Researcher: The target is an acyl dehydratase from Mesotoga, or possibly one domain of it: MKFEDFFVGQSFSTRRKITAEMVDSFANLTGDRNPVHTDEEFARKSRFGRRIAHGMLSVGIISAILGNEFPGPGSIYMKQEVRFLKPIFLEEEVLITIEILEIKVEKKRLSVRTTVEKNNGEMAVDGEALLLFEGE

The starting design is a 66-residue minibinder: NAEIRKRIRRLEAVVVQTKQEIAEARRELASAPEGMAEFLRRVIGRLQRSLKGVREAIARLRAALQ

Predicted complex (target, then binder):
Amino acid sequence: MKFEDFFVGQSFSTRRKITAEMVDSFANLTGDRNPVHTDEEFARKSRFGRRIAHGMLSVGIISAILGNEFPGPGSIYMKQEVRFLKPIFLEEEVLITIEILEIKVEKKRLSVRTTVEKNNGEMAVDGEALLLFEGE
Amino acid sequence: NAEIRKRIRRLEAVVVQTKQEIAEARRELASAPEGMAEFLRRVIGRLQRSLKGVREAIARLRAALQ
Repeated sequence: MKFEDFFVGQSFSTRRKITAEMVDSFANLTGDRNPVHTDEEFARKSRFGRRIAHGMLSVGIISAILGNEFPGPGSIYMKQEVRFLKPIFLEEEVLITIEILEIKVEKKRLSVRTTVEKNNGEMAVDGEALLLFEGE
Repeated sequence: NAEIRKRIRRLEAVVVQTKQEIAEARRELASAPEGMAEFLRRVIGRLQRSLKGVREAIARLRAALQ
């Protein structure tokens, strides 16, 4: 994608399954071993009733989509604001959507909405990223 | 300018595709359970914003031909 081809309201959506393996790998990589993510018995007794994915794992997946798919290669993260609204349980499939909110042509910047929606229709993550786009 | 016209043709194809996606989402909404209905309305809303955005982009490109 070339920068001039982007338009406000343009969006990209893709489905991802949040697996136990992803959560365990994220815990090992980052050291975030909060038992609500890593310990089945602890999570069962928690307000959630099951293990939940790290909120920050969702942001990592969003980062991968921004860099790999839309806007694609050449996307440089400048800022990410995020709210974690609902838990994502392990083995849930989610819809991740990137929508262009604003384009700053002179600085080659994009403001994008970044959302994660659960299959039950709930918004689990809602945020906004500011990107510099240096891609072709 | 030939390059501007080429970009317009590409965006006009996006208009056609987006309208088809809206129609499909509306058909799915007609028989959707309540939880899925809310989700599908959000999908339609995003597609409608995209349609508005691409039409505005086309208008700007057409103005640049003058």

Where do they meet?

Modeller: Every structure and binding outcome here is a computer prediction, with nothing measured in an assay. The binder has two helices. On the first, Arg7 and Arg10 form salt bridges with the target's Asp5, and Arg7 hydrogen-bonds to the target's Glu4 backbone.

The second helix lies across the target's strands and loops. Its Phe39 rests on the target's Leu95, Glu117 and Gly121. Binder Arg42 and Arg46 both pair with the target's Glu117, while binder Arg49 pairs with its Glu99, close to its like-charged Arg113. Further along, binder Val54 sits against the target's Phe7.

Researcher: What happens with Lys6Arg and Val54Ala in the binder?

Modeller: That mutant is a better predicted binder and becomes the working design. Position 6 has no lasting contact either way. Ala54 still meets the target's Phe7, and binder Leu11 now does too. The smaller side chain may let the ring settle between the helices, though neither replacement is tested alone.

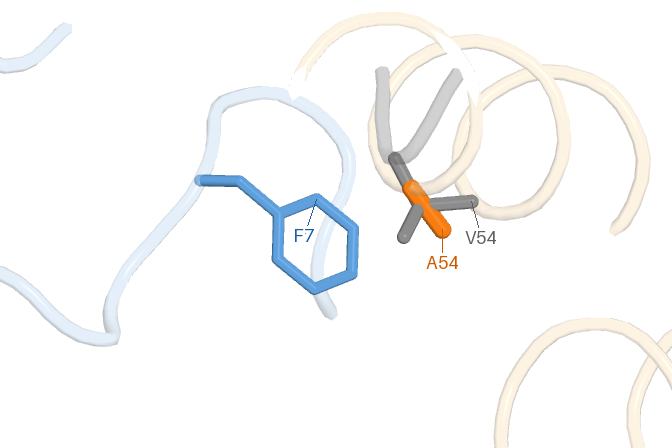
Val54Ala beside the target's Phe7, with the old side chain gray, the new one orange and target residues blue. The close-ups each come from a single predicted structure, whose polar contacts are dashed; the text counts only contacts that most of the models share.

Researcher: On that working design, what about Leu11Phe and Arg46Glu?

Modeller: They are predicted to destabilize the complex greatly, leaving no reliable pose, and both are dropped. Leu11 lies against the target's Phe7, and Arg46 spans its Ser11 and Thr97 while pairing with Glu117. A glutamate there would probably repel that acidic partner, and the bulkier ring at 11 may add crowding.

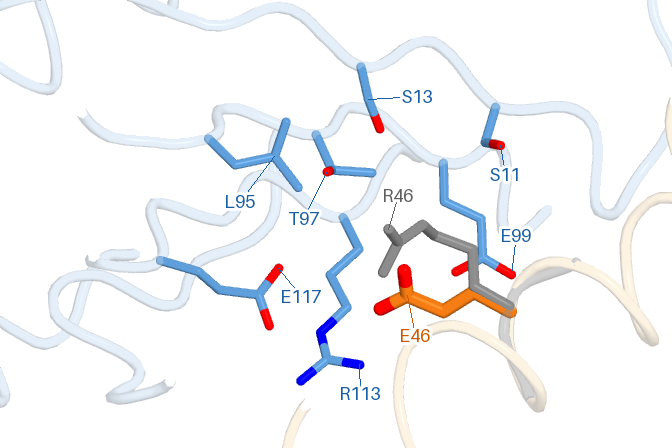
Arg46Glu overlaid on the earlier pose, near the target's Ser11, Thr97 and Glu117.

Researcher: And Arg7Phe with Gly35Arg?

Modeller: The modelled interface deteriorates sharply, and the binder's position becomes uncertain. Phenylalanine can supply neither Arg7's salt bridge to the target's Asp5 nor its hydrogen bond to the Glu4 backbone. Gly35 only grazes the target's Asn120 and Gly121, where an arginine might not fit. Neither is kept.

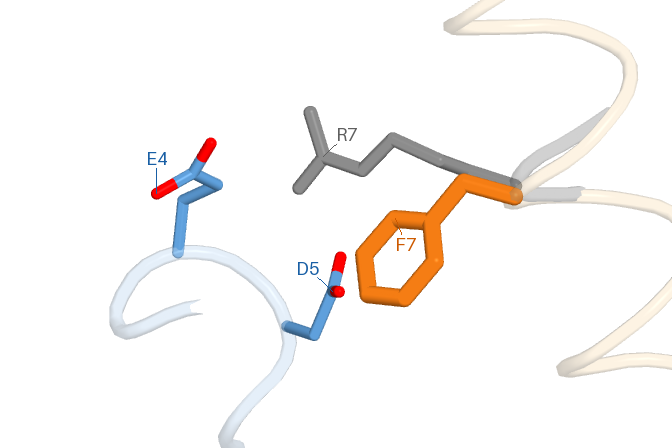
Arg7Phe overlaid on the earlier pose, by the target's Glu4 and Asp5.

Researcher: Suppose Arg7Trp, Arg42Leu, Arg46Tyr and Ser50Asp go in together.

Modeller: This is a far poorer predicted binder, with no dependable placement, so the working design stays. The lost arginines pair with the target's Asp5 and Glu117, and Arg42 also hydrogen-bonds to its Gly121 backbone and lies on Met123. Removing positive charge while adding an aspartate likely suits this acidic surface badly.

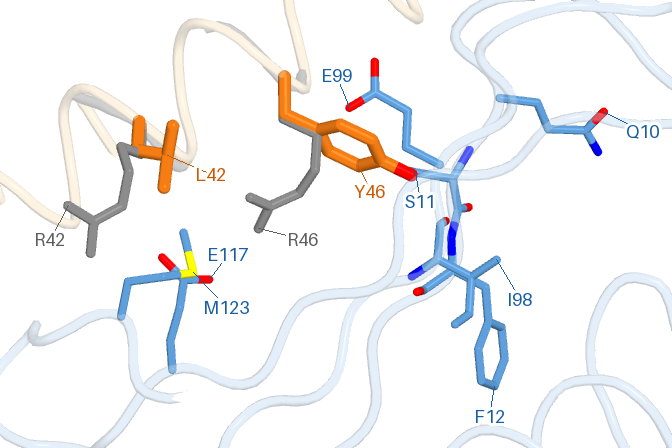
Arg46Tyr and Arg42Leu overlaid on the earlier pose, near the target's Ser11, Glu99, Glu117 and Met123.

Researcher: How do Arg7Glu, Leu11Ile, Phe39Thr and Ala57Phe fare?

Modeller: The set is predicted to destabilize the complex severely and is discarded. Glu7 puts a negative charge beside the target's Asp5, where there was a salt bridge. Ile11 loses hold of the target's Phe7, and Thr39 no longer reaches its Leu95. Binder Phe57 does lean on the target's Phe7, apparently without making up the losses.

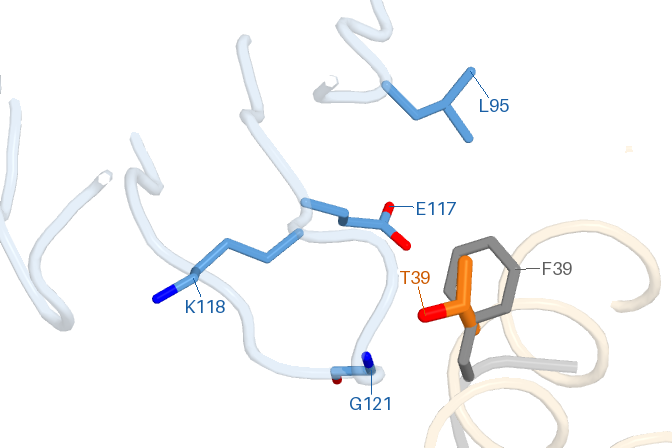
Phe39Thr among the target's Leu95, Glu117, Lys118 and Gly121.

Researcher: What of Arg7His, Arg46Tyr, Ser50His and Ala57Val?

Modeller: Predicted binding is much poorer, no pose is trustworthy, and none is kept. Ser50 and Ala57 only brush the target around Phe7, so they have little to lose. Tyrosine and a mostly neutral histidine are unlikely to replace the arginines' salt bridges to the target's Glu117 and Asp5, although the larger residues at 50 and 57 could also contribute.

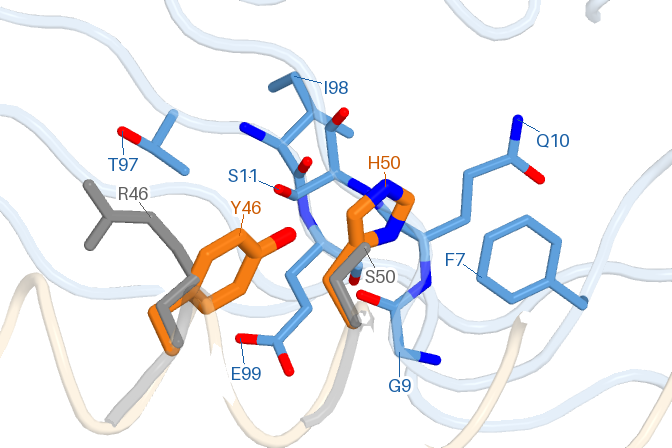
Arg46Tyr and Ser50His overlaid on the earlier pose, near the target's Phe7, Gln10, Ser11 and Thr97.

Researcher: Take Leu11Val, Phe39Tyr, Arg42Val and Arg49Leu.

Modeller: The modelled interface deteriorates badly, with no settled arrangement, and the mutant is set aside. Valine and leucine cannot pair with the target's Glu117 and Glu99 as Arg42 and Arg49 do. A shorter residue at 11 and an added hydroxyl at 39 may also disturb the packing on the target's Phe7 and Leu95.

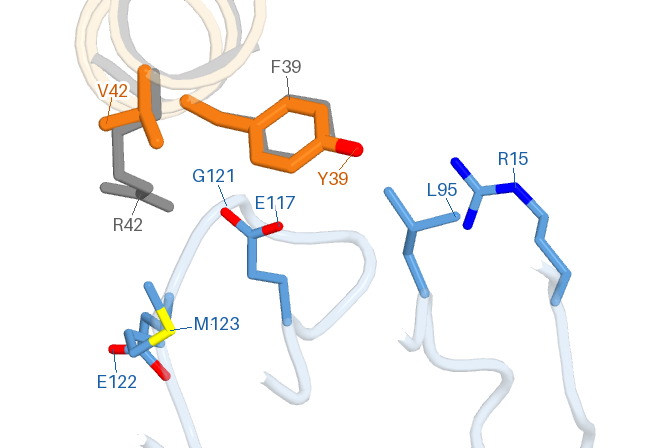
Phe39Tyr and Arg42Val overlaid on the earlier pose, by the target's Leu95, Glu117, Gly121 and Met123.

Researcher: What do Arg10Lys and Arg42Ala do?

Modeller: They make a far poorer predicted binder that cannot be placed reliably, so the working design stands. Lysine retains the charge that Arg10 offers the target's Asp5. Alanine offers nothing like Arg42's grip on the target's Glu117, Gly121 and Met123, which makes it the likelier cause.

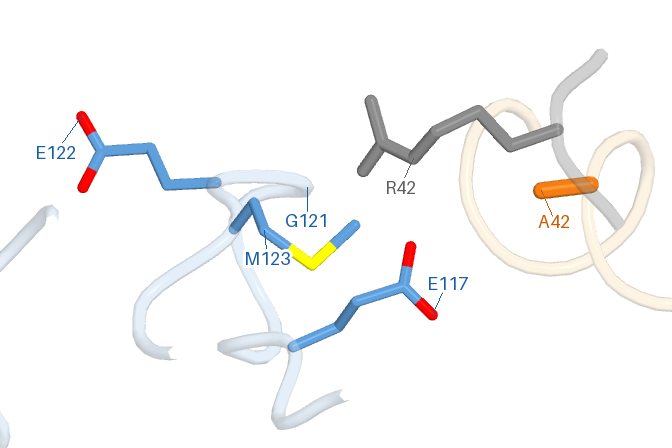
Arg42Ala facing the target's Glu117, Gly121, Glu122 and Met123.

Researcher: And Arg46Tyr paired with Ser50Ala?

Modeller: The pair is predicted to destabilize the complex strongly and is not kept. The pose is again uncertain. Ser50 makes only glancing contact, so suspicion falls on position 46, where a rigid, neutral ring probably cannot follow arginine's path over the target's Ser11 and Thr97.

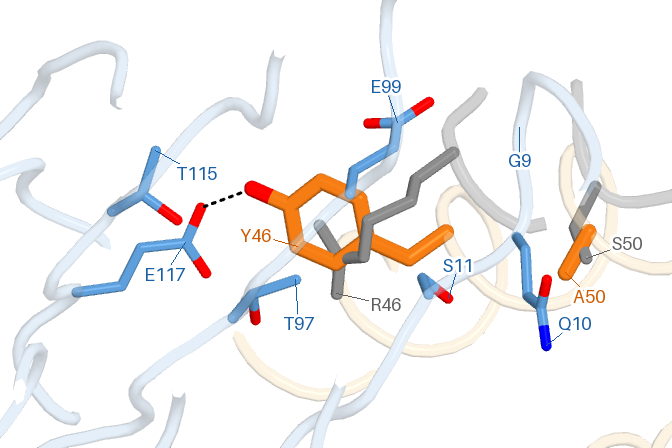
Arg46Tyr and Ser50Ala near the target's Gln10, Ser11, Thr97 and Glu117.

Researcher: How about Arg46Val and Ala54Leu?

Modeller: The modelled interface deteriorates heavily, with no credible pose, and both are left behind. Valine lacks the length and charge with which Arg46 covers the target's Thr97 and reaches Glu117. Leucine also adds bulk where Ala54 meets the target's Phe7, so the causes are entangled.

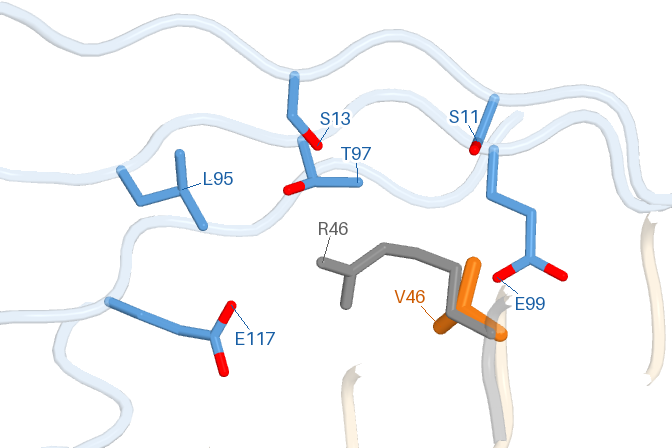
Arg46Val overlaid on the earlier pose, near the target's Ser11, Thr97 and Glu117.

Researcher: What comes of Met36Asp, Phe39Arg, Ala54Ile and Arg55Lys?

Modeller: A much poorer predicted binder, which is dropped. Arg39 keeps none of phenylalanine's packing on the target's Leu95, Glu117 and Gly121, and Asp36 loses methionine's faint touch on its Asn119. Ile54 still meets the target's Phe7, and position 55 stays out of contact. The lost aromatic packing seems the main cost, and a nearby glutamate does not guarantee arginine a salt bridge.

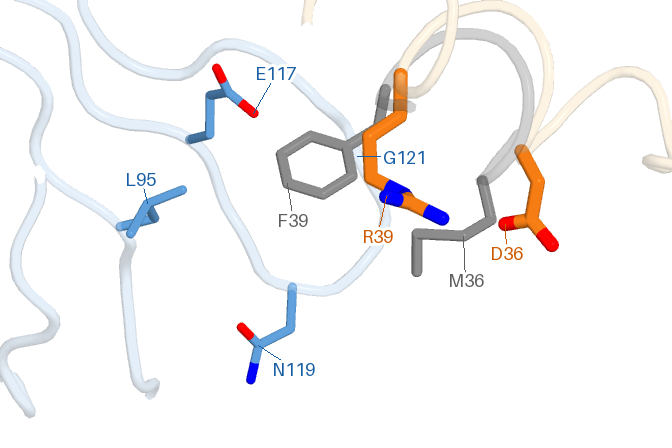
Phe39Arg and Met36Asp by the target's Leu95, Glu117, Asn119 and Gly121.

Researcher: What about Arg10Lys with Ser50Gln?

Modeller: These are predicted to stabilize the complex, and both enter the working design. Where serine only skims the surface, Gln50 lies against the target's Phe7, Gly9 and Gln10 and hydrogen-bonds to Ser11, including its backbone. A long side chain ending in an amide suits an exposed strand, and probably explains the gain. Binder Met36 also settles on the target's Asn120.

Lys10 gives up the salt bridge to the target's Asp5. That this is tolerated points further toward Arg42Ala as the trouble in the earlier pairing.

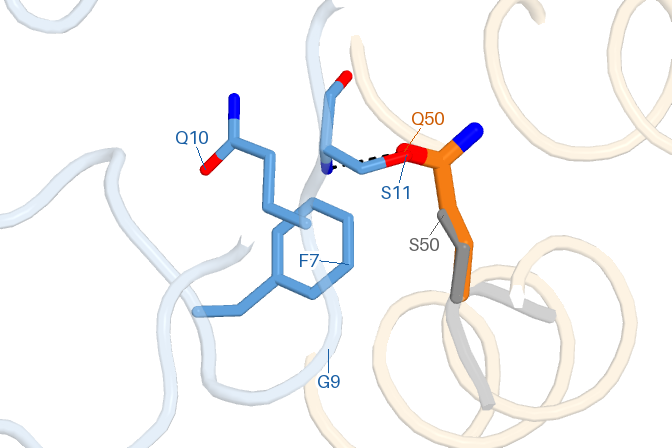
Ser50Gln against the target's Phe7, Gly9, Gln10 and Ser11.

Researcher: From there, what do Met36Gln, Phe39Arg, Gln50Asn and Ala57His give?

Modeller: The modelled interface deteriorates markedly, so none carries forward. Asn50 keeps contact with the target's Phe7 but loses the hydrogen bonds to Ser11, presumably because it is shorter. Arg39 holds only the target's Gly121, and Gln36 slips off its Asn120. His57 gains a hydrogen bond to the target's Glu4 backbone and packing on Phe7. Binder Arg46 trades its contact with the target's Ser11 for a Glu117 salt bridge that the working design now lacks. These gains appear insufficient.

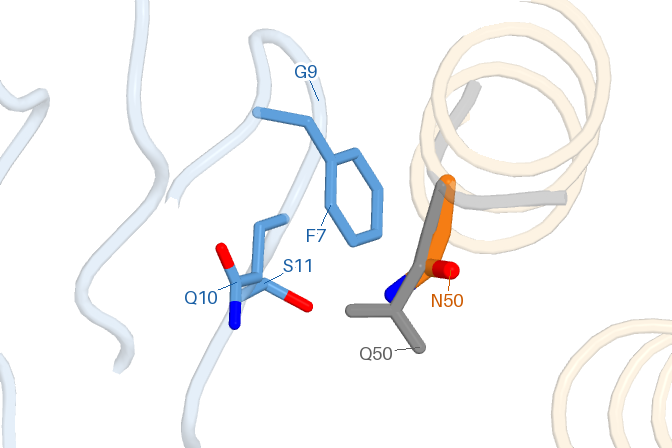
Gln50Asn beside the target's Phe7, Gly9, Gln10 and Ser11.

Researcher: And Pro33Asn with Glu38Asp?

Modeller: Predicted binding is essentially unchanged, and the working design stays. Neither position, in the connecting loop or the second helix, engages the target before or after. Binder Met36 loses its contact with the target's Asn120, which suggests that contact matters little.

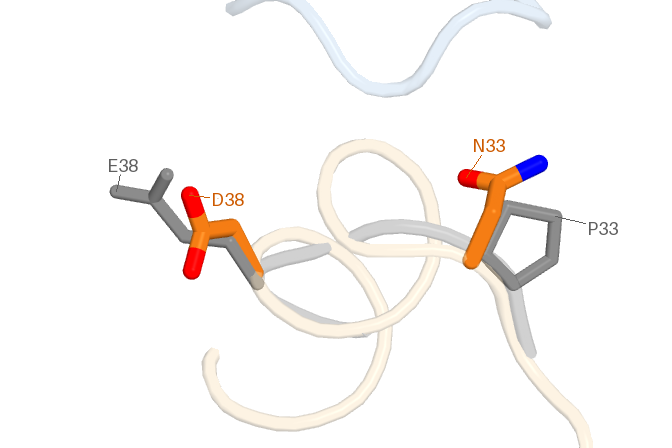
Pro33Asn and Glu38Asp, with no target residue close enough to be drawn.

Researcher: How does Met36Thr with Ala54Leu do?

Modeller: It is a poorer predicted binder and is not adopted. Thr36 leaves the target's Asn120, and binder Phe39 loses contact with its Gly121. Leu54 still meets the target's Phe7, though its bulk may shift the helix. The pose survives, suggesting that Arg46Val drove much of the larger loss when it accompanied this leucine.

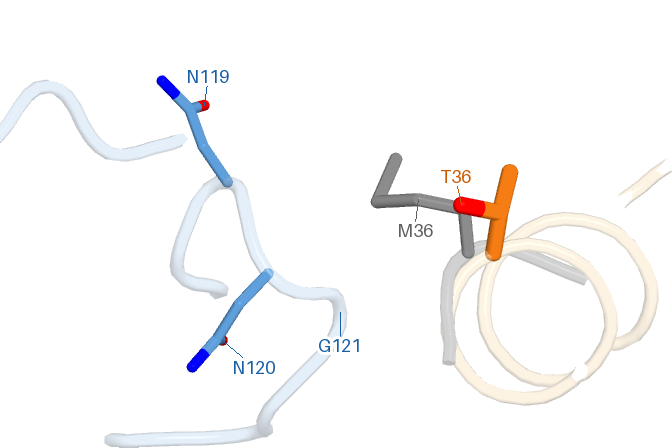
Met36Thr near the target's Asn119, Asn120 and Gly121.

Researcher: What happens with Glu3Trp and Arg46Asn?

Modeller: They are predicted to destabilize the complex greatly, leave the pose undetermined, and are discarded. Glu3 only grazes the target's Lys2, while Arg46 lies across its Ser11 and Thr97. Arg46 has no steady salt bridge in this working design, so its reach may matter as well as its charge, though the tryptophan could share the blame.

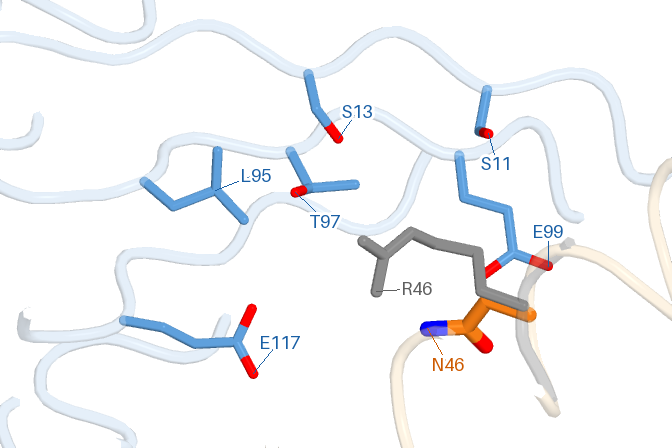
Arg46Asn overlaid on the earlier pose, near the target's Ser11, Thr97 and Glu117.

Researcher: Consider Arg26Lys, Ser31Thr, Val43Thr and Gly45Ala.

Modeller: The modelled interface improves, and all four join the working design. None has a persistent target contact before or after, so the contacts do not explain it. Alanine favors a helix more than glycine does and might steady the second helix, but that is conjecture.

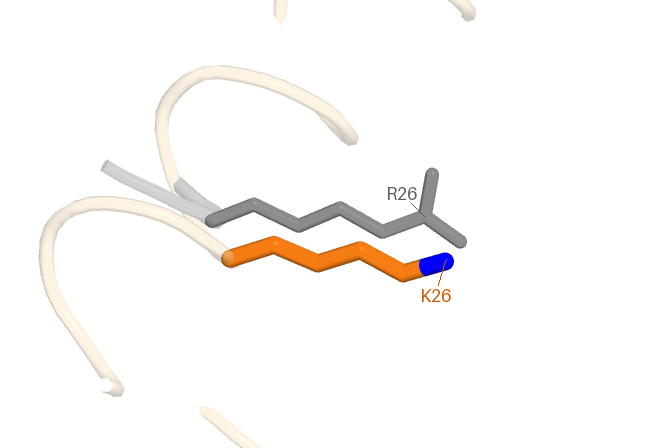
Arg26Lys, with no target residue near enough to be drawn.

Researcher: And on that background, Met36Leu, Phe39Tyr, Arg49Asn and Ala54Val?

Modeller: That mutant is a far poorer predicted binder and is dropped. Tyr39 retains only the target's Leu95, Leu36 leaves its Asn120, and binder Arg42 comes off its Met123. Asn49 reduces the salt bridge with the target's Glu99 to a hydrogen bond, while Val54 still touches its Phe7. Binder Lys10 and Arg46 find the target's Asp5 and Ser13 respectively, but the loosening around position 39 and the lost charge pair probably outweigh that.

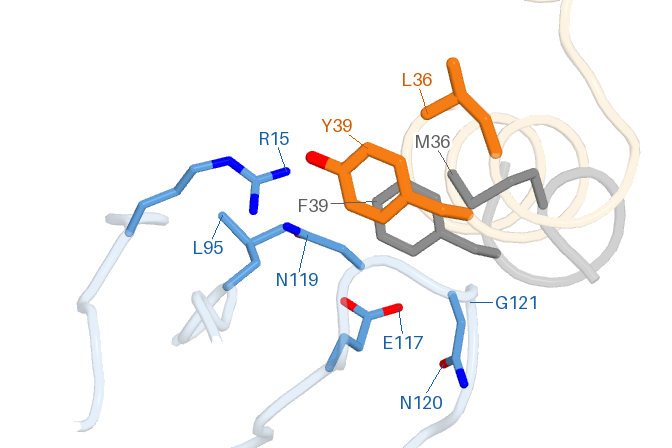
Phe39Tyr and Met36Leu by the target's Leu95, Glu117, Asn120 and Gly121.

Researcher: What about Arg7Glu, Val14Lys, Phe39Arg and Gln50Leu?

Modeller: The modelled interface deteriorates drastically, no pose is reliable, and nothing is kept. Glu7 would face the target's acidic Asp5, Arg39 removes the ring from its Leu95, and leucine's side chain cannot hydrogen-bond to its Ser11. Lys14 also puts a charge where valine brushes the target's Phe7. Any of these could contribute.

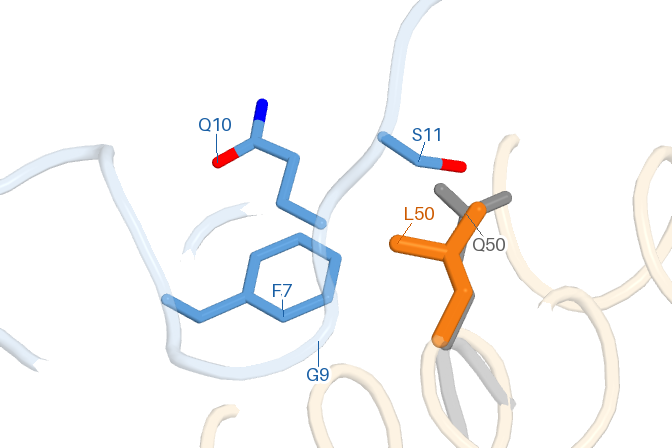
Gln50Leu overlaid on the earlier pose, by the target's Phe7, Gly9, Gln10 and Ser11.

Researcher: Which design comes out best overall?

Modeller: The working design carrying Lys6Arg, Arg10Lys, Arg26Lys, Ser31Thr, Val43Thr, Gly45Ala, Ser50Gln and Val54Ala. It is a far better predicted binder than the start, with a confidently modelled interface. Its sequence is: NAEIRRRIRKLEAVVVQTKQEIAEAKRELATAPEGMAEFLRRTIARLQRQLKGAREAIARLRAALQ

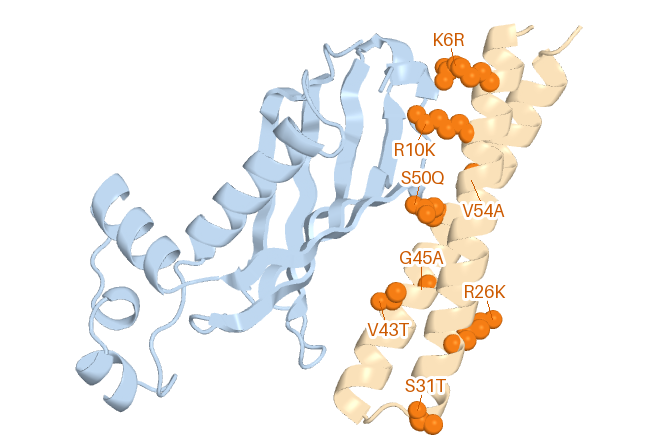
The final complex, with the target pale blue, the binder pale orange and side chains that differ from the start as orange spheres.

Researcher: So what does this target want from a binder?

Modeller: The predictions favor long, positively charged side chains along its acidic face. Binder Arg7 serves the target's Glu4 and Asp5, Arg42 its Glu117, Gly121 and Met123, and Arg49 its Glu99. Binder Arg46 lies over the target's Ser11 and Thr97, finally hydrogen-bonding to Ser11.

They also favor phenylalanine at 39 on the target's Leu95, glutamine at 50 to reach its Ser11, and leucine at 11 with a small alanine at 54 around its Phe7. The salt bridge from position 10 appears dispensable.

Because replacements always come in groups, each preference is an inference. On that footing, the predictions argue against acidic, short or aromatic substitutes for those arginines, polar or charged residues at 39, a shorter or nonpolar residue in place of Gln50, and extra bulk at 54.